# Mutating a Minibinder Against a HipA Subdomain Protein

A tyrosine on a loop marks this site on the target, a HipA N-terminal subdomain 1 domain-containing protein. Beside it runs a helical surface of hydrophobic and polar residues, which a 73-residue minibinder meets with its helices 1 and 2.

Target sequence: MLRLKCIGGPLYGQEYSHPYNEFTFLDQHTGKKFVYRKHTLDFKPPQDFFVAESIPRNFAYQLALQVLHSQYLSKN

Starting binder: SRARRREILRRFRRDLRVARAHYRWMVREVREAAAAGELSPEEERSELEDARIEARGEFRFIFRSFRRSLRAA

Predicted complex (target, then binder):
Amino acid sequence: MLRLKCIGGPLYGQEYSHPYNEFTFLDQHTGKKFVYRKHTLDFKPPQDFFVAESIPRNFAYQLALQVLHSQYLSKN
Amino acid sequence: SRARRREILRRFRRDLRVARAHYRWMVREVREAAAAGELSPEEERSELEDARIEARGEFRFIFRSFRRSLRAA
Repeated sequence: MLRLKCIGGPLYGQEYSHPYNEFTFLDQHTGKKFVYRKHTLDFKPPQDFFVAESIPRNFAYQLALQVLHSQYLSKN
Repeated sequence: SRARRREILRRFRRDLRVARAHYRWMVREVREAAAAGELSPEEERSELEDARIEARGEFRFIFRSFRRSLRAA
């Protein structure tokens, strides 16, 4: 069971649990489908995310960094 | 502490810069596709609306994270 933060799309910033490296999310509000795929990004240590298929590779790292910074700054 | 608040603000500014760059990139891609004849006027409008929706979500996350960090600081 993978339990990873989502990057982009309607699940951005949320943790999602899924057994496989890919899933499709139906956004009930818009009726649009979003495909998420597992990506390992080169942080220290390397970290896995579910990244929306629409997010270009050059932005995926930067958007994930926003999520990590949010976790770090909010940590007690 | 003053140092922690400065770091929170620095990251907030950086995050906004990234989100604005991503929005500008999405808009440019749509405009270029339309100029190349790859999108009808209706498709162009729809793609631009999708870009706005994505950008609003990103900005919402950034502002929520910023406020949460300041309350904890």

All structures and effects on binding here are computed rather than measured, so they may be mistaken. Each round mutates the parent sequence, meaning the best binder so far.

## Round 1: F61L

What happens when leucine replaces this phenylalanine on helix 2?

Prediction: A loss, and the mutation is dropped. Binder F61 lies against target Y12, G13, Q66, V67 and S70, whereas the leucine variant has no reliable modelled placement. The ring probably spans the gap between the target's loop and helix better than leucine can.

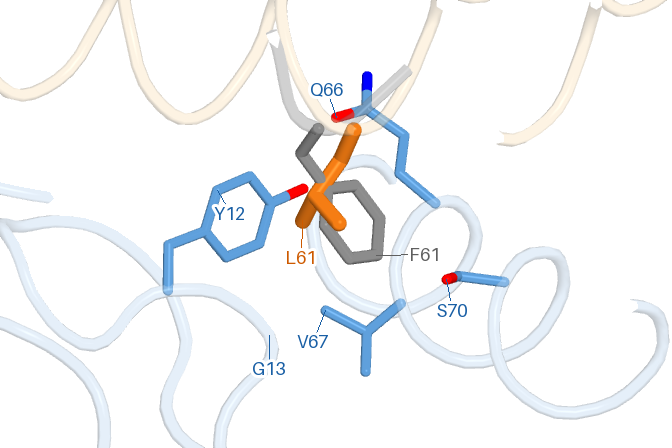
F61L beside target Y12, G13, Q66, V67 and S70, with the old side chain gray, the new one orange and target residues blue. Only one of the repeated predictions is pictured each time, with dashes for its possible hydrogen bonds; a bond that most other predictions lack is treated as absent in the text.

## Round 2: R4A

Does it matter if this arginine early in helix 1 becomes alanine?

Prediction: Essentially no change, so the parent sequence stays. Binder R4 hydrogen-bonds to the backbone of target L73, while alanine makes no lasting contact. Binder R11 also leaves target L73, and binder D15 loses its backbone hydrogen bond to target Q66. These contacts appear dispensable here.

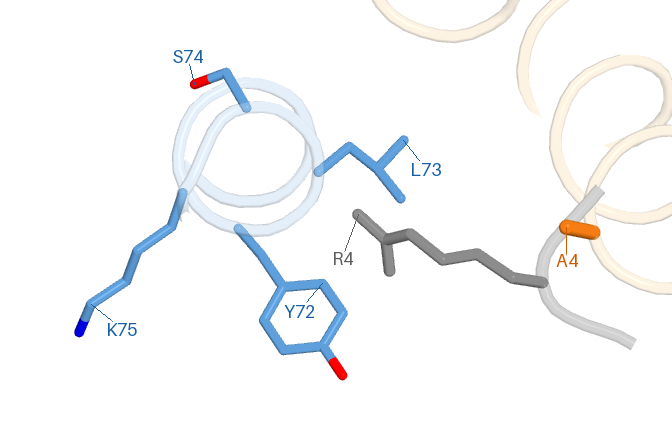
R4A with target Y72, L73, S74 and K75.

## Round 3: D50S

How does serine compare with aspartate at this helix 2 position?

Prediction: It brings a gain and is carried forward. Binder D50 forms a salt bridge with target K32, but serine rests against target F34 instead. Binder A21, I53 and E54 also pick up packing with target F59, P10 and F34, respectively. The smaller, neutral residue may let the helices settle more snugly, outweighing the lost charge pair.

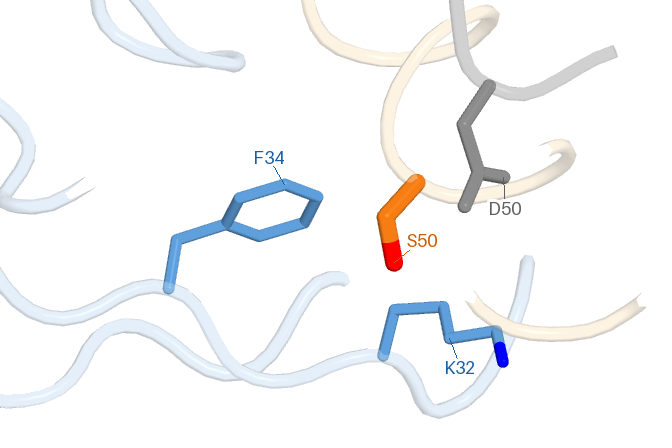
D50S near target K32 and F34.

## Round 4: S69A

What follows from removing this serine's hydroxyl, late in helix 2?

Prediction: The result is level, and serine remains. Binder S69 only grazes target L73, whereas alanine packs against it. A methyl group suits a leucine neighbour, but the added contact seems too modest to matter here.

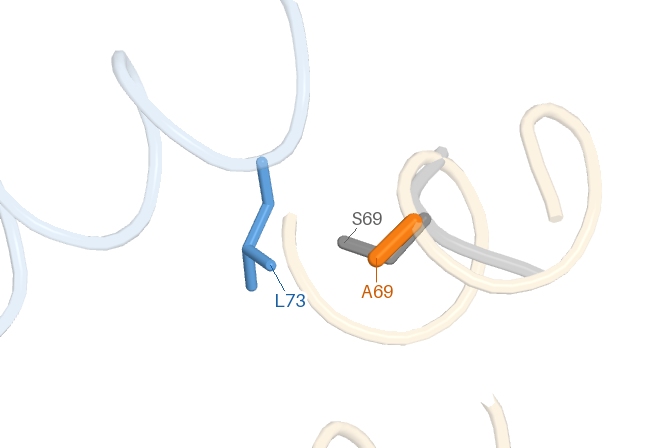
S69A next to target L73.

## Round 5: E58F

How does the binder fare with phenylalanine in place of this helix 2 glutamate?

Prediction: It suffers a large loss, so glutamate stays. Binder E58 nestles against target Y12 and L63, and with phenylalanine no dependable bound arrangement emerges. The rigid ring may crowd this spot, or the glutamate's polar end may be needed.

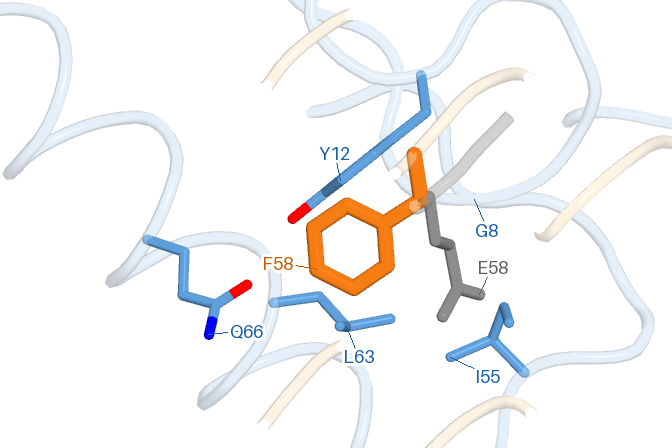
E58F among target G8, Y12, I55, L63 and Q66.

## Round 6: E58L

What if the same glutamate becomes leucine?

Prediction: Another large loss leaves the parent sequence intact. The variant cannot be placed on the target with any certainty. Leucine might seem a natural partner for target Y12 and L63, yet it does not substitute. Ring bulk alone therefore cannot explain both results, and glutamate's charge or unbranched stem probably matters.

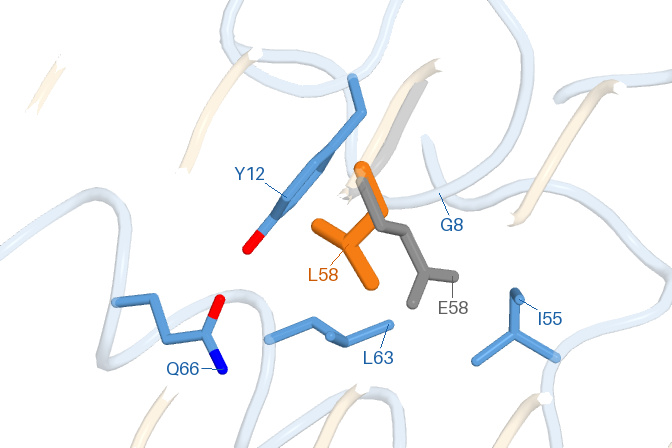
E58L laid onto the earlier design's pose, with target G8, Y12, I55, L63 and Q66.

## Round 7: R4M

What is the effect of exchanging this helix 1 arginine for uncharged methionine?

Prediction: Neither gain nor loss, and arginine is retained. In the current parent sequence, R4 merely brushes target L73 and N76. Methionine finds no steady partner, and binder I53 slips off target P10. Neither contact seems to contribute much.

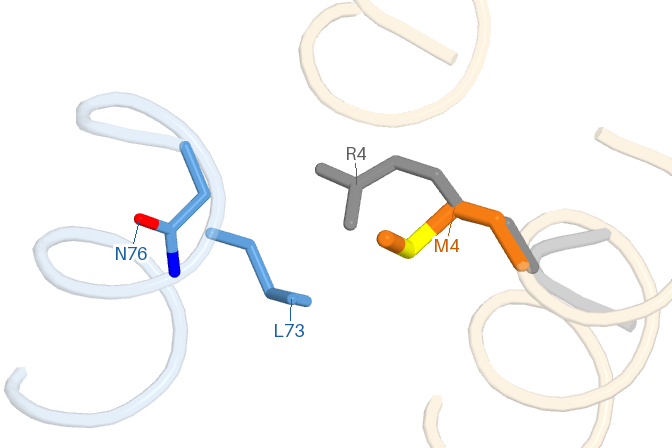
R4M alongside target L73 and N76.

## Round 8: R4Y

How does tyrosine do at the same position?

Prediction: The outcome is about even, so the mutation is set aside. Arginine's faint contact with target L73 and N76 gives way to a faint contact with L73 alone. With alanine, methionine and tyrosine all tolerated, this position looks peripheral.

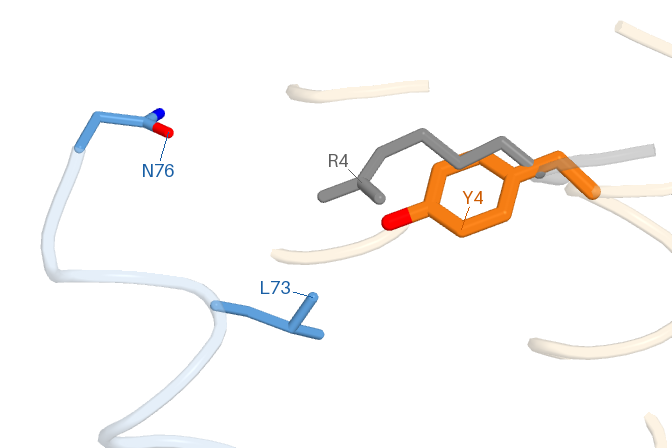
R4Y with target L73 and N76.

## Round 9: R11Q

What does glutamine do in place of this arginine farther along helix 1?

Prediction: A gain makes this variant the new parent sequence. Both side chains lie against target H69 and L73, but glutamine also hydrogen-bonds to H69. Binder R4 and I8 gain packing with target N76 and L73, respectively, and binder D15 recovers its backbone hydrogen bond to target Q66. A shorter, neutral amide plausibly suits the histidine better than a long cation does.

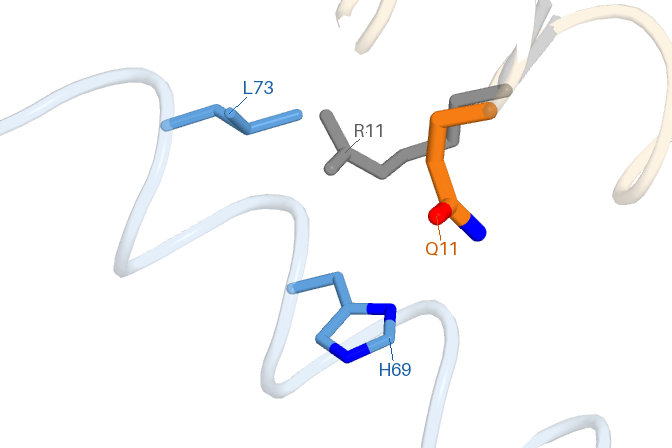
R11Q beside target H69 and L73.

## Round 10: D15H

Where does histidine in place of this helix 1 aspartate leave the design?

Prediction: About where it stands, and aspartate is kept. Binder D15 packs against target Q66 and shares a backbone hydrogen bond with it. Histidine also packs and hydrogen-bonds there, apparently trading one polar interaction for a comparable one.

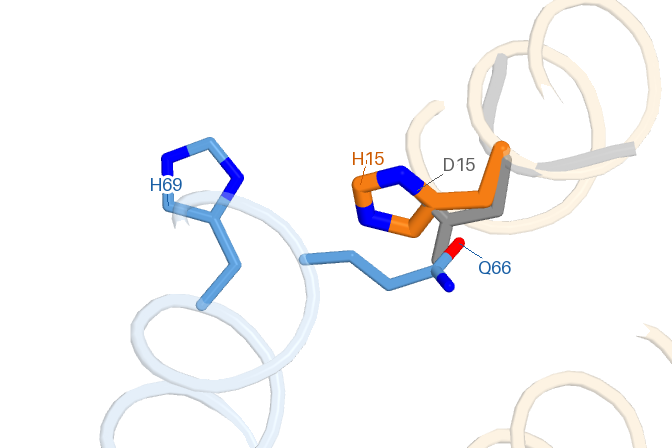
D15H near target Q66 and H69.

## Round 11: E54M

What comes of turning this helix 2 glutamate into methionine?

Prediction: The mutation yields a gain and joins the parent sequence. Binder E54 touches target G9 and F34 and hydrogen-bonds to target S54. Methionine gives up that bond, preserves the packing and extends it to target A52 and I55. A flexible, nonpolar chain likely fits this hydrophobic patch without the cost of stripping water from a charge.

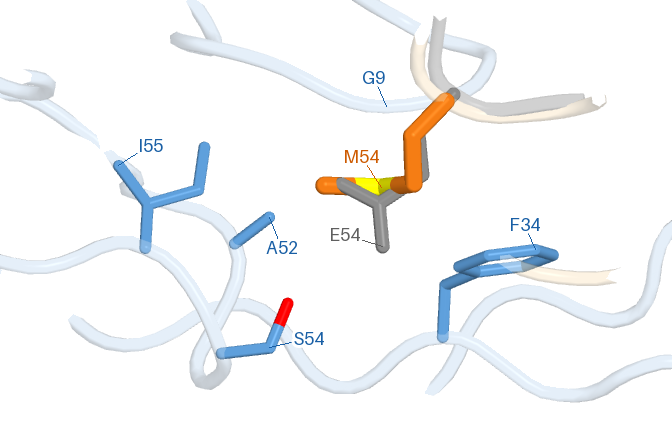
E54M among target G9, F34, A52, S54 and I55.

## Round 12: E32R

Does reversing this charge on helix 1 shift the result?

Prediction: No appreciable change, so the parent sequence stands. Neither glutamate nor arginine holds a contact with the target, which suggests the position is too far from the interface for its charge to count.

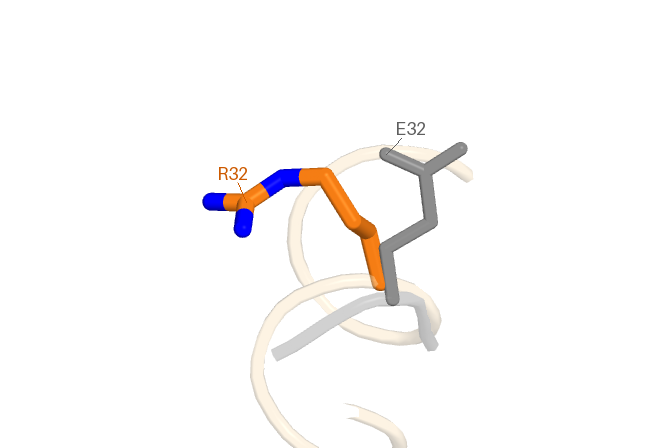
E32R, with no target residue close enough to be drawn.

## Round 13: E58A

What happens when this helix 2 glutamate is shortened to alanine?

Prediction: A loss results, and E58 stays. Alanine still touches target Y12 but no longer reaches target L63. The setback is milder than those from phenylalanine and leucine in an earlier parent sequence. Perhaps a small residue only forfeits contact, while a bulky hydrophobic one also disturbs the fit.

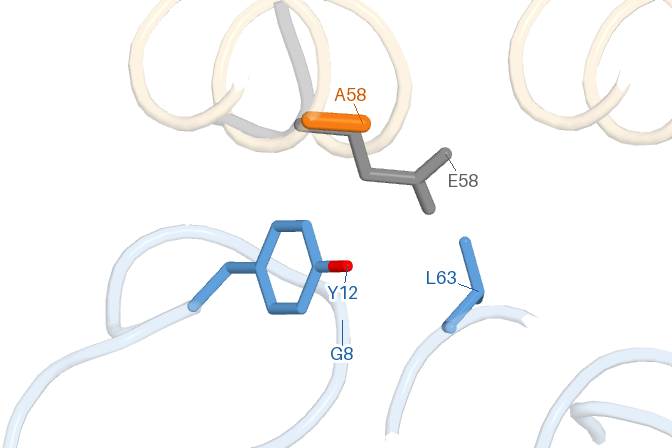
E58A with target G8, Y12 and L63.

## Round 14: E7L+F59L+S69A

How does a leucine on helix 1 combine with a leucine and an alanine on helix 2?

Prediction: Together they give a gain, and all are carried forward. Binder E7 packs against target L73, while L7 has no stable contact. Binder position 59 has none before or after. Binder A69 packs against target L73, where serine only skims L73 and S74. Binder R4 loses a hydrogen bond to the backbone of target N76, and binder M54 leaves target A52.

These contacts do not readily explain the gain, and no single mutation can take the credit, with S69A alone neutral in round 4. Leucine and alanine both favor helices, so a steadier binder fold is one possibility.

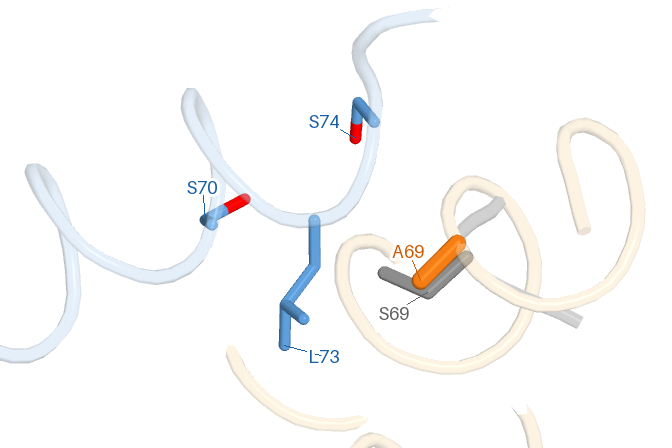
S69A beside target S70, L73 and S74.

## Round 15: F61P

What does proline do in place of this helix 2 phenylalanine?

Prediction: It causes a loss and is discarded. Proline retains target Y12 but loses the ring's contacts with G13, Q66, V67 and S70. Farther along, binder R68 and A72 leave target S74, and binder A69 leaves target L73. New contacts from binder R4 to target N76 and from binder E58 to target G8 and G9 do not compensate. Besides removing the aromatic ring, proline probably distorts the helix.

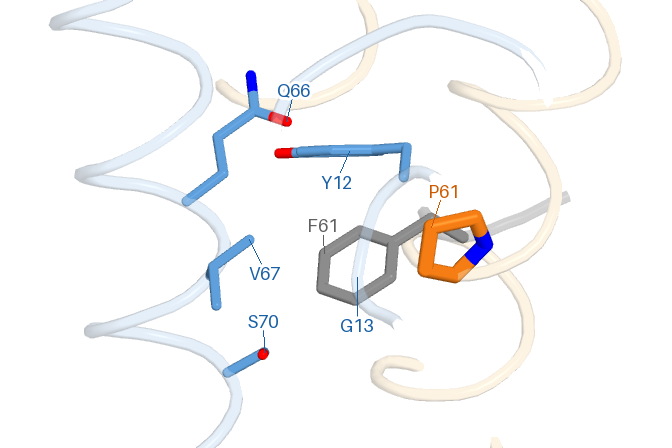
F61P among target Y12, G13, Q66, V67 and S70.

## Round 16: D15Y

How does tyrosine compare with this aspartate on helix 1?

Prediction: The exchange is a loss, so D15 remains. Tyrosine preserves aspartate's packing with target Q66 and adds packing and a hydrogen bond with target H69. Binder R60 gains a hydrogen bond to the backbone of target P10, while binder A69 loses target L73. The contacts alone leave the loss unexplained. Since histidine is tolerated in round 10, the larger tyrosine may shift how the helices sit.

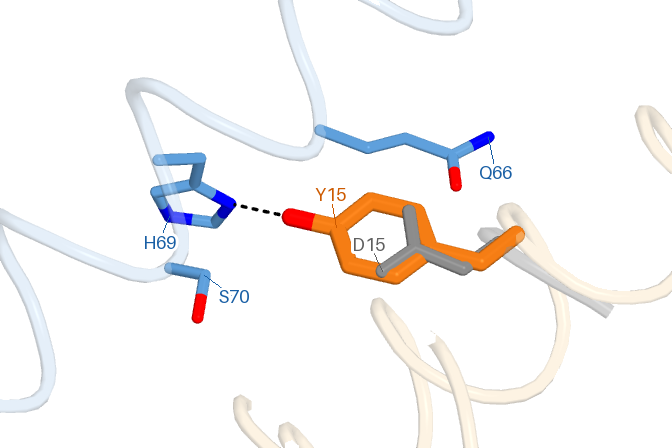
D15Y near target Q66, H69 and S70.

## What this target wants from a binder

The best design comes from round 14 and carries E7L+R11Q+D50S+E54M+F59L+S69A. It shows a large predicted gain over the start, with a confidently modelled interface.

Final binder: SRARRRLILRQFRRDLRVARAHYRWMVREVREAAAAGELSPEEERSELESARIMARGELRFIFRSFRRALRAA

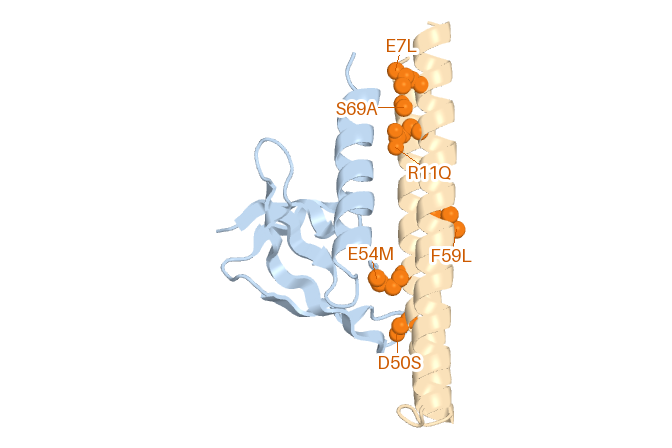
The whole final complex, with the target pale blue, the binder pale orange and side chains that differ from the start as orange spheres.

The predictions favor a core on binder helix 2. Phenylalanine at 61 bridges target Y12 and the neighbouring helix, glutamate at 58 fits against target Y12 and L63, and methionine at 54 covers target G9, F34 and I55. Small, neutral serine is preferred to aspartate at 50, although it has no steady contact in the final model, where binder E49 makes the salt bridge to target K32.

On helix 1, the predictions favor a neutral amide at 11 to hydrogen-bond with target H69, and aspartate or histidine at 15 beside target Q66. Binder A21, H22 and W25 pack around target F59, though no round tests them. Binder positions 4 and 32 tolerate the substitutions tried.

The models argue against leucine or proline at 61, phenylalanine, leucine or alanine at 58, and tyrosine at 15. Placement matters, since replacing glutamate with a nonpolar residue brings a predicted gain at 54 and a predicted loss just one helical turn away.